# Mutations in an antibody Fv directed at clostridial PqqD

The target is coenzyme PQQ synthesis protein D (PqqD) from Clostridia, possibly a single domain of it: MKLKKEFLCHTTDQEAMLVPTGRAGFAGLVRGNKTLGIILNLLEKETTEAEIIAAMKARFDAPEEVLARDVRTALQNLRDVGALAE

The starting antibody Fv is: VH: EVQLVESGGGVVQPGRSLRLSCAASGFTFSDYDMHWVRQAPGKGPEWVAVILRSGGLTHSADSVKGRFTISRDNSFNTLYLQMNSLGPEDTAVYYCARARHYESGVNLYDYFDFWGQGTLVTVSS VL: QSVLTQPPSVSGAPGQRVTISCTGSSSNPGYLNYVHWYQQLPGRAPKLLIFDNNRSSSGVPDRFSGSKSGTSASLAITGLQTEDEAYYYCQSNHGLIVSAVFGGGTKVTVL

Modelled complex:
């Protein structure tokens, strides 16, 4: 899975945005915290849910089940707006 | 004391342009995302546009996309709305609003802890 | 875009309790996140009363309270006073959209 090219990712140290272009089929703006930014950066190239969870474990001192739930929720939200190519 | 003061409203004919300004004081303007929200007579508020605190990223409602441009000047603590190709459906009081956000999961969502007094835009032949 | 539904009006005598409902669309994935409430006095700008479902903004009297259950939220005004006569709007965000969604407003009339 990876981000579709119709979505532009912008991240800073504190927040992230996913901006649809005119062909994305989604008219809103996705905005998130630093955690979403890390997930979006990992999705700039082909990856898997398991690889994303592993990368999150390496960056955060949190229980794996909390990180896994956050990643799964973020991925489902991105699917719902049509931002993932699988 | 937080103050937001809108100006630039007035009566214009359809197809014309207006530029709204919002002067901010009493807070560090560059720390806040800012919005325009409008309210047509007898109706609830309608979100118009957002500009992030850095000024680099904006988003507008579909109803105004391509016609309205939000901008800011952090050195002068001022928010702007350039409104082109105005129609009768754009008649409303226009408010600038200071955003706060909450986290839900990894996402950020806005609410408005302070609003200006508004400026009336009337588009009439 | 989701629609927030409010009753167009409610009324009560001074000292009574009134409640204002705010109901979100059942459209998937348009469930309500946190709900915020604004008071708009006649001729005035909206003022934040309640944020994050039930948290009072600075300077808001204790007689104003908010709650949320599922896709429905409520603003309660107890000890109703004549100065509470105003329009009240709920606001939320739906899905992953940065934009705000507002209710159509409820006029509170003090009898």
């Amino acid at each position: 899975m990876k981000l579709k090219k119709e979505f532009l990712c912008h991240t800073t140290d504190q927040e992230a945005m996913l901006v649809p272009t005119g062909r994305a089929g989604f008219a809103g703006l996705v905005r998130g915290n630093k955690t979403l930014g890390i997930i979006l950066n990992l999705l700039e190239k082909e990856t898997t849910e398991a690889e994303i969870i592993a990368a999150m474990k390496a960056r955060f001192d949190a229980p794996e089940e909390v990180l896994a739930r956050d990643v799964r929720t973020a991925l489902q939200n991105l699917r719902d707006v049509g931002a993932l190519a699988e | 004391e937080v103050q937001l003061v809108e100006s630039g409203g007035g009566v214009v004919q359809p197809g014309r342009s207006l530029r709204l300004s919002c002067a901010a004081s009493g807070f560090t303007f560059s720390d806040y995302d800012m919005h325009w929200v409008r309210q047509a007579p007898g109706k609830g508020p309608e979100w118009v546009a957002v500009i992030l605190r850095s000024g680099g990223l904006t988003h507008s409602a579909d109803s105004v996309k391509g016609r309205f441009t939000i901008s800011r000047d952090n050195s002068f603590n001022t928010l702007y709305l350039q409104m082109n190709s105005l129609g009768p459906e754009d008649t409303a009081v226009y408010y600038c609003a200071r955003a706060r956000h909450y986290e839900s999961g990894v996402n950020l969502y806005d609410y408005f802890d302070f609003w200006g007094q508004g400026t009336l835009v009337t588009v009439s032949s | 875009q989701s629609v927030l539904t409010q009753p167009p009006s409610v009324s009560g005598a001074p000292g009574q309790r009134v409640t204002i409902s705010c109901t979100g669309s059942s459209s998937n994935p348009g469930y309500l996140n946190y709900v915020h409430w604004y008071q708009q006095l006649p001729g005035r700008a909206p003022k934040l009363l309640i944020f994050d479902n039930n948290r009072s903004s600075s300077g808001v009297p204790d007689r104003f309270s908010g709650s949320k259950s599922g896709t429905s939220a409520s603003l309660a005004i107890t000890g109703l006073q004549t100065e509470d006569e105003a329009y009240y709007y709920c606001q939320s965000n739906h899905g992953l959209i940065v934009s705000a969604v507002f209710g159509g407003g409820t006029k509170v009339t003090v009898l």

The site spans strand residues including H10, M17 and V30 to G32, neighbouring loops, and helical residues such as L36, N77 and V81. Binder residues carry H: (heavy) or L: (light) and are numbered sequentially along each chain; unprefixed residues are the target's. Initially, CDR-H2 covers M17, CDR-H3 and CDR-L3 hydrogen-bond to the backbone between L29 and N33, and H:D33 and H:D110 form salt bridges with R31.

All structures and reported effects on binding come from computation, not experiment. The starting design is the first lead.

## 1. H:L52F, H:G105D and L:L96M

Carrying H:L52F, H:G105D and L:L96M, the candidate is predicted to bind more weakly than the current lead. The original residues touch M17, N33 and the V30/N77/V81 patch, respectively. The candidate cannot be placed reliably on the target, so contacts offer no explanation.

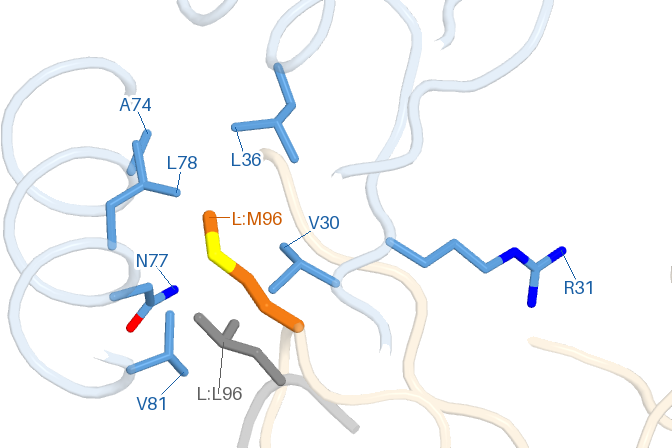
L:L96M is shown with V30, N77 and V81, with the old side chain gray, the new one orange and target residues blue. Dashes in these pictures mark polar contacts in a single prediction; the text counts only contacts that most of the models share.

## 2. H:L57F and L:G95P

Once H:L57F and L:G95P are introduced, the modelled interaction strengthens. H:F57 keeps the leucine's contacts with H10 and M17 and adds V19 and L29, while L:P95 only grazes N77. Fuller coverage of this largely nonpolar patch plausibly outweighs the hydrogen bonds CDR-H3 loses to the R31 backbone. Both mutations enter the lead.

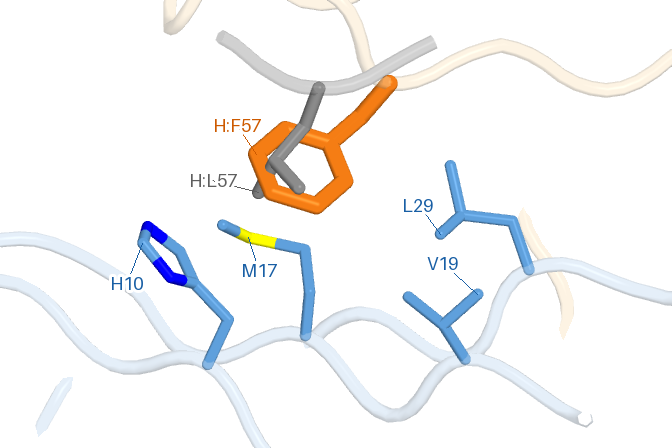
H:L57F is shown with H10, M17, V19 and L29.

## 3. H:F57S and H:T58L

Due to H:F57S and H:T58L, the predicted interaction is undermined. H:S57 retains only L29, and H:L58 loses the threonine's marginal contact with that residue. Serine is probably too small and polar to cover the patch. The lead is unchanged.

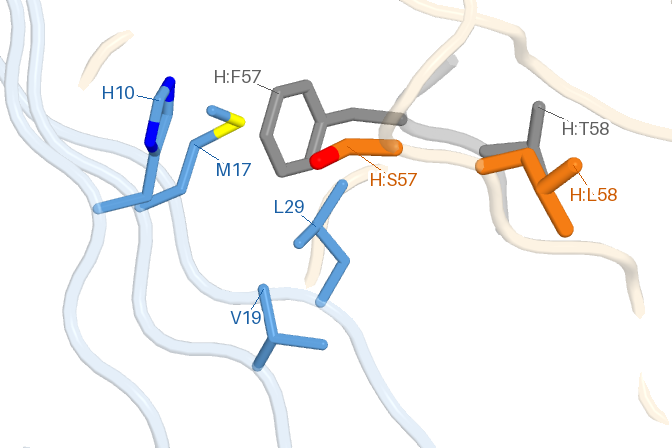
H:F57S and H:T58L are shown with H10, M17, V19 and L29.

## 4. H:S54V and H:N107Y

With H:S54V and H:N107Y, predicted affinity increases sharply. H:V54 reaches M17, where serine had no stable contact. Asparagine only brushed N77, whereas H:Y107 hydrogen-bonds to it and lies against V30 and L36, a mixed surface suited to a ring bearing a hydroxyl. H:L108 also regains its backbone bond with R31. Either mutation may drive the gain, and both are carried forward.

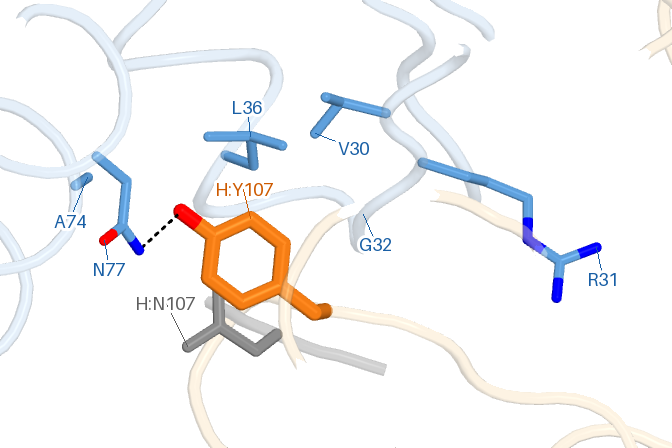
H:N107Y is shown with V30, L36 and N77.

## 5. H:D33E, H:R53K and H:G105L

Given H:D33E, H:R53K and H:G105L, the model expects greatly diminished binding. H:E33 preserves the R31 salt bridge, but H:K53 trades the arginine's salt bridge with E15 for a hydrogen bond to Q14. H:L105 adds T35 and F60, while H:V106 leaves D70 and H:Y107 leaves V30, suggesting that extra bulk displaces the loop.

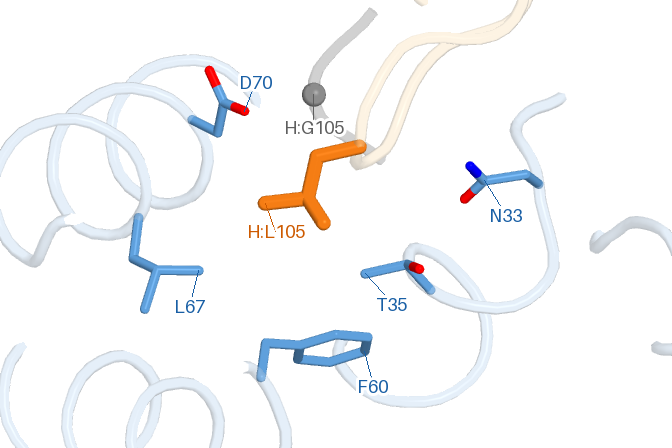
H:G105L is shown with N33, T35 and F60, the old binder overlaid on the new pose.

## 6. H:L108E and H:Y109W

Carrying H:L108E and H:Y109W, the candidate is predicted to be a much weaker binder than the current lead. H:E108 keeps the leucine's contacts and gains a salt bridge with R31, but brings negative charge close to E15. That repulsion may dominate. H:W109, like the tyrosine, scarcely meets R31.

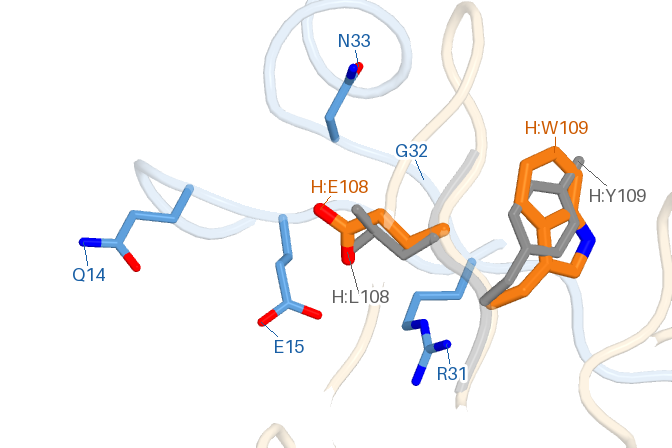
H:L108E and H:Y109W are shown with E15, R31, G32 and N33.

## 7. H:G105S and L:V98F

Once H:G105S and L:V98F are introduced, the computed interaction weakens. Both positions keep their backbone hydrogen bonds, to N33 and L29 respectively. However, L:F98 loses V30 and H:F57 loses L29, so the added ring may disturb the neighbouring fit.

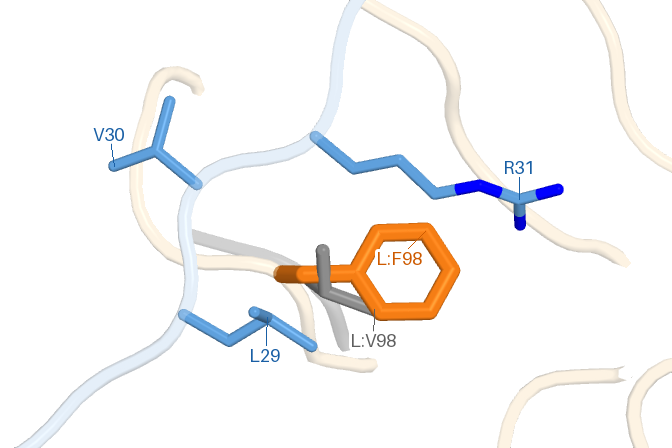
L:V98F is shown with L29, V30 and R31.

## 8. H:R53Y, H:L108Y and L:I97Y

Due to H:R53Y, H:L108Y and L:I97Y, the modelled interaction is severely undermined. H:Y53 reduces the E15 salt bridge to a hydrogen bond, and L:Y97 moves from F26 to G28 and V81. H:Y108 adds a bond to the Q14 backbone, apparently too little to compensate.

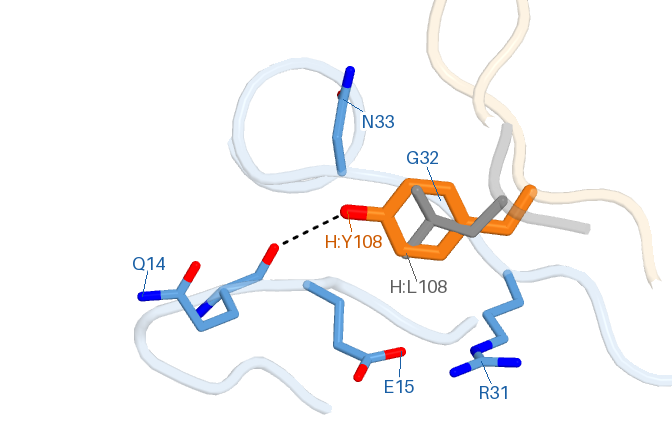
H:L108Y is shown with Q14, E15, R31 and N33.

## 9. H:F57V, H:L108M and L:V98L

With H:F57V, H:L108M and L:V98L, predicted affinity falls steeply. H:V57 gives up H10, M17 and V19, H:M108 loses E15, and L:L98 loses V30. The H:Y107 bond to N77 also disappears. Although all three side chains remain nonpolar, their shapes seem to fit less well.

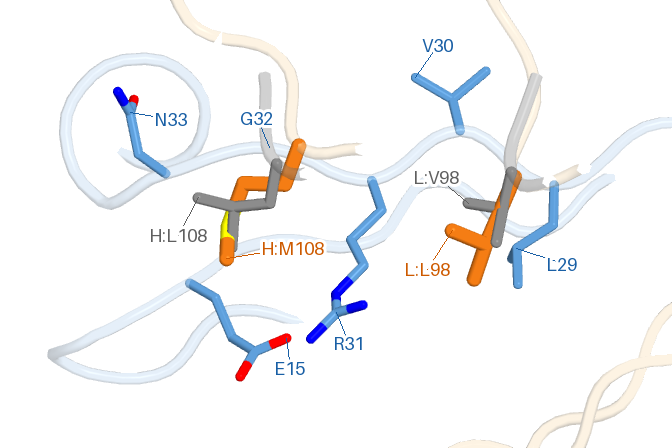
H:L108M and L:V98L are shown with E15, L29, V30 and R31.

## 10. H:F57L, H:E103A and L:V98Q

Given H:F57L, H:E103A and L:V98Q, the model expects much poorer binding. H:L57 loses H10 and L29, and H:A103 cannot supply the glutamate's hydrogen bond to N33. L:Q98 loses the backbone bond with L29 and retains only glancing contacts. Simultaneous losses at three anchors probably explain the decline.

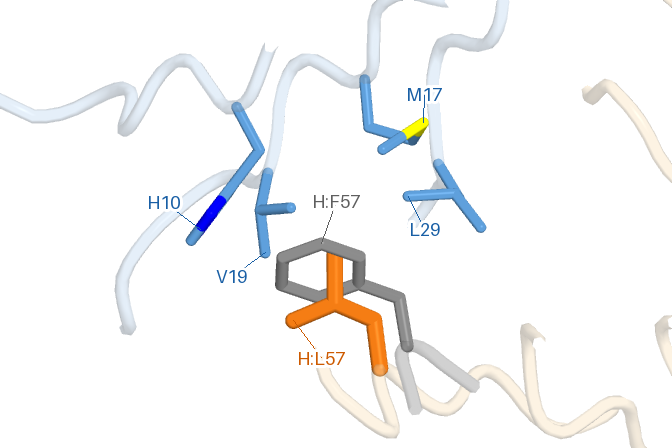
H:F57L is shown with H10, M17, V19 and L29.

## 11. H:L108V, L:L96M and L:I97L

Carrying H:L108V, L:L96M and L:I97L, the candidate is expected to bind more weakly than the current lead. The shorter H:V108 no longer reaches E15, L:M96 adds L78 and V81, and L:L97 stays on F26. These mixed changes do not clearly explain the result.

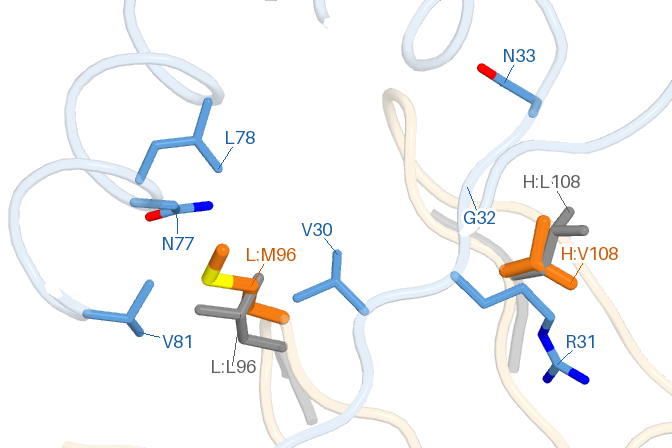
H:L108V and L:L96M are shown with R31, N77, L78 and V81.

## 12. H:V54L and H:L108K

Once H:V54L and H:L108K are introduced, the predicted interaction weakens. H:K108 retains the leucine's contacts and adds a salt bridge with E15. H:L54, however, only skims E15 and M17. Loss of the valine's close fit against M17 is the likelier cost.

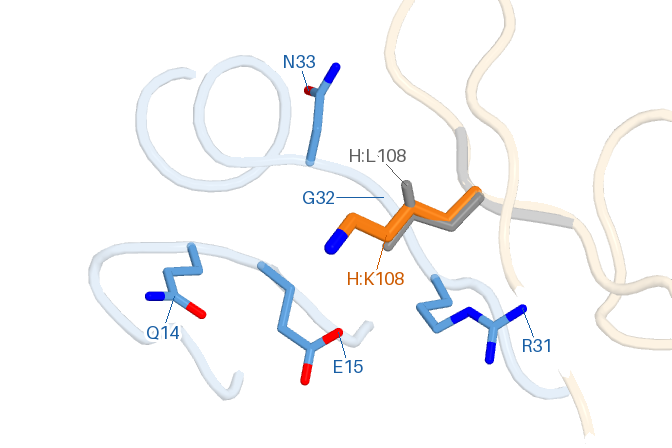
H:L108K is shown with E15, R31, G32 and N33.

## 13. H:D33F and L:I97L

Due to H:D33F and L:I97L, the computed interaction is heavily undermined. H:F33 rests against E15, M17 and R31 but forfeits the R31 salt bridge, and H:V54 loses M17. L:L97 keeps F26 and adds G28. The loss of charge pairing at R31 probably matters more.

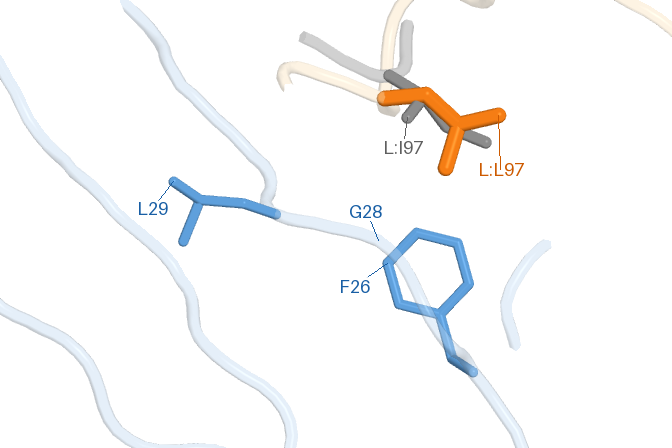
L:I97L is shown with F26, G28 and L29.

## 14. H:E103Y, H:G105D and L:L96F

With H:E103Y, H:G105D and L:L96F, predicted affinity decreases markedly. H:Y103 loses the hydrogen bond to N33, while H:D105 keeps the glycine's backbone bond to it. L:F96 exchanges V30 for V81 and stays on N77. The missing N33 bond is a plausible cause, though not an isolated one.

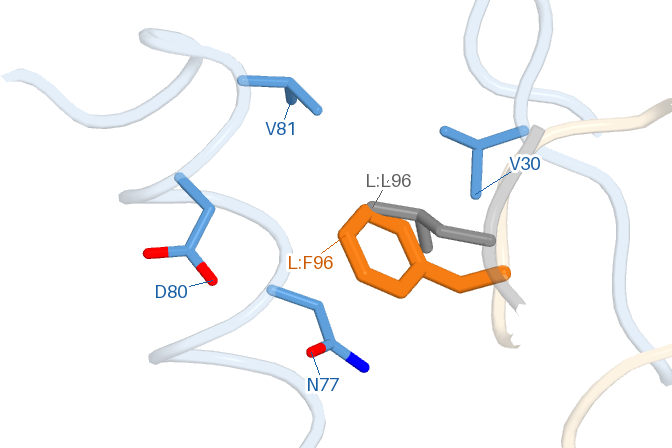
L:L96F is shown with V30, N77 and V81.

## 15. H:L108T and L:V98T

Given H:L108T and L:V98T, the model expects diminished binding. Both keep their backbone bonds, but H:T108 nestles only against G32, where leucine also covered E15, R31 and N33. L:T98 gains a bond to the L29 backbone and loses V30. Reduced surface coverage appears to outweigh that bond.

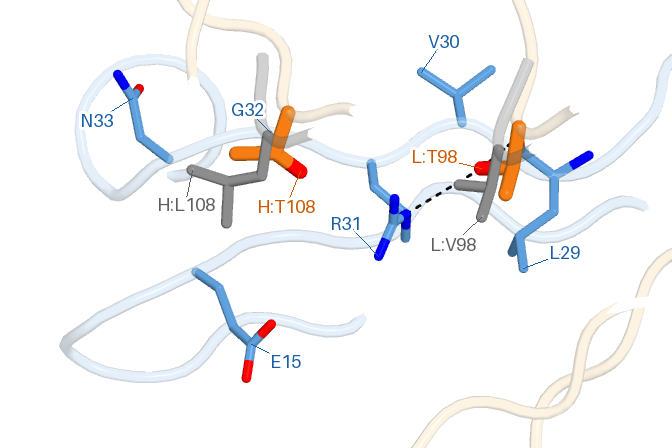
H:L108T and L:V98T are shown with E15, L29, V30, R31 and G32.

## 16. H:V54T and H:T58P

Carrying H:V54T and H:T58P, the candidate is predicted to bind far more weakly than the current lead. H:T54 loses M17, H:P58 no longer brushes L29, and L:V98 loses V30 and R31. A hydroxyl may suit the methionine poorly, and proline may distort CDR-H2.

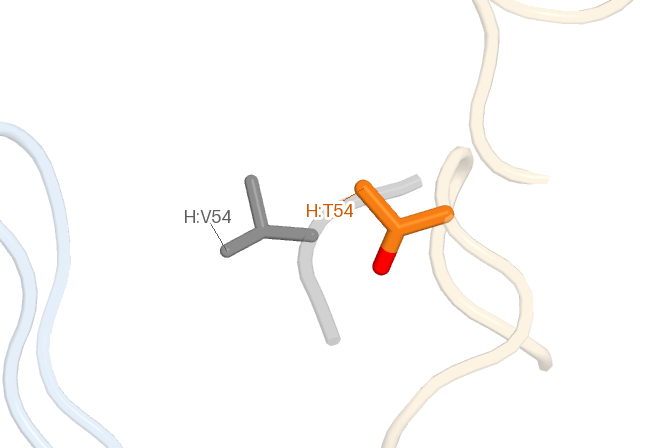
H:V54T is shown with the old binder overlaid on the new pose and no target residue close enough to draw.

## 17. H:V106T, H:Y109L and L:L32F

Once H:V106T, H:Y109L and L:L32F are introduced, the modelled interaction weakens. H:T106 keeps T35, L36 and the backbone bond with N33 but loses D70. H:L109 remains marginal at R31, and L:F32, like the leucine, makes no lasting contact. L:L96 and L:V98 both lose V30, so the cost may be partly indirect.

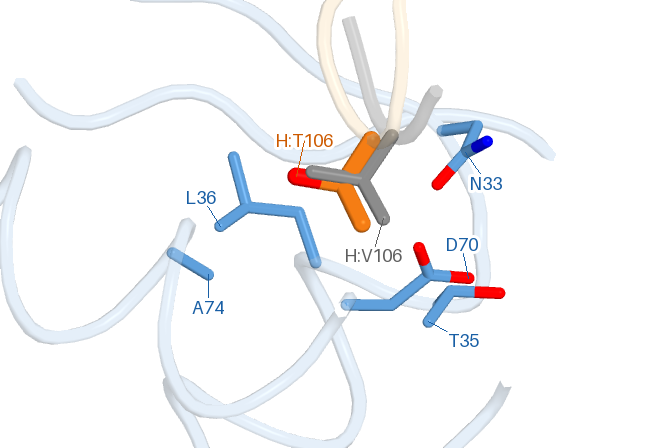
H:V106T is shown with N33, T35, L36 and D70.

## 18. H:E103D, H:L108K and L:L96F

Due to H:E103D, H:L108K and L:L96F, the predicted interaction is reinforced. The shorter H:D103 keeps the hydrogen bond to N33. H:K108 preserves the leucine's contacts and adds a backbone bond to R31, here without an E15 salt bridge. L:F96 again trades V30 for V81, and framework residue H:K65 settles against A27.

H:L108K and L:L96F each appeared in an earlier candidate predicted to be weaker, so their value may depend on retaining H:V54 and the N33 bond. No single mutation can be credited, and all three are kept.

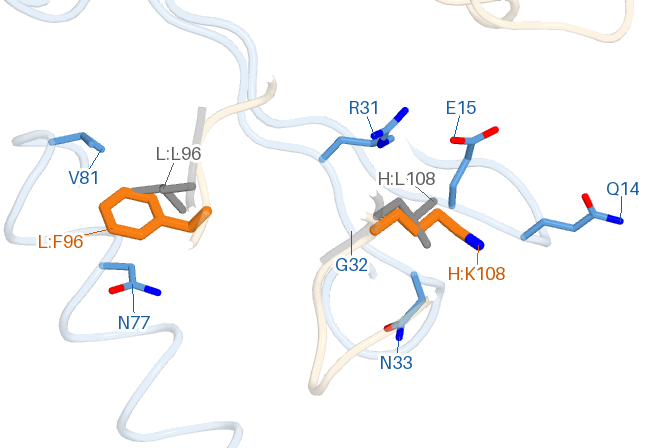
H:L108K and L:L96F are shown with E15, R31, N33, N77 and V81.

## The final design

Candidate 18 is the best overall, with a confidently modelled interface and far stronger predicted binding than the start. It combines H:S54V, H:L57F, H:E103D, H:N107Y, H:L108K, L:G95P and L:L96F.

Its sequence is: VH: EVQLVESGGGVVQPGRSLRLSCAASGFTFSDYDMHWVRQAPGKGPEWVAVILRVGGFTHSADSVKGRFTISRDNSFNTLYLQMNSLGPEDTAVYYCARARHYDSGVYKYDYFDFWGQGTLVTVSS VL: QSVLTQPPSVSGAPGQRVTISCTGSSSNPGYLNYVHWYQQLPGRAPKLLIFDNNRSSSGVPDRFSGSKSGTSASLAITGLQTEDEAYYYCQSNHPFIVSAVFGGGTKVTVL

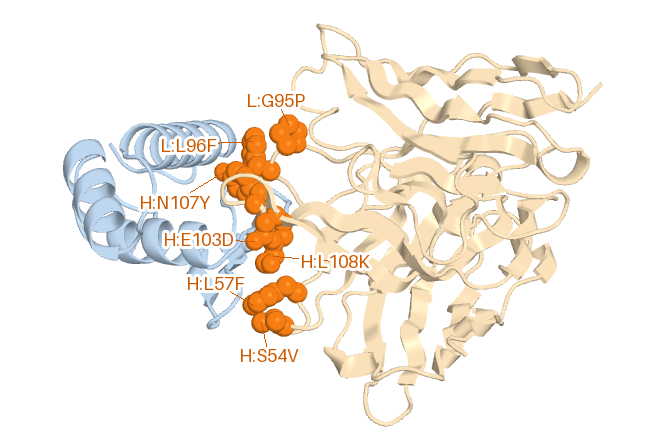
The final complex is shown with the target pale blue, the binder pale orange and side chains that differ from the start as orange spheres.

## What the target wants from a binder

The predictions favor close nonpolar coverage of the strand surface: phenylalanine at H:57 across H10, M17, V19 and L29, and valine at H:54 against M17. At H:107 they favor tyrosine, which covers V30 and L36 while bonding to N77.

Backbone hydrogen bonds from L:98, H:108 and H:106 hold L29, R31 and N33. The preferred side chains are valine at L:98 and H:106, and leucine or, in the final combination, lysine at H:108. Around these, the predictions favor aspartates at H:33 and H:110 for R31, arginine at H:53 for E15, and an acidic residue at H:103 for N33. Leucine or phenylalanine at L:96 covers N77, and L:I97 meets F26.

Changes to avoid include shrinking H:57, placing negative charge beside E15, removing the salt bridges, and replacing H:G105 or the three interface valines. Because every candidate carries several mutations, these preferences remain inferences from combinations.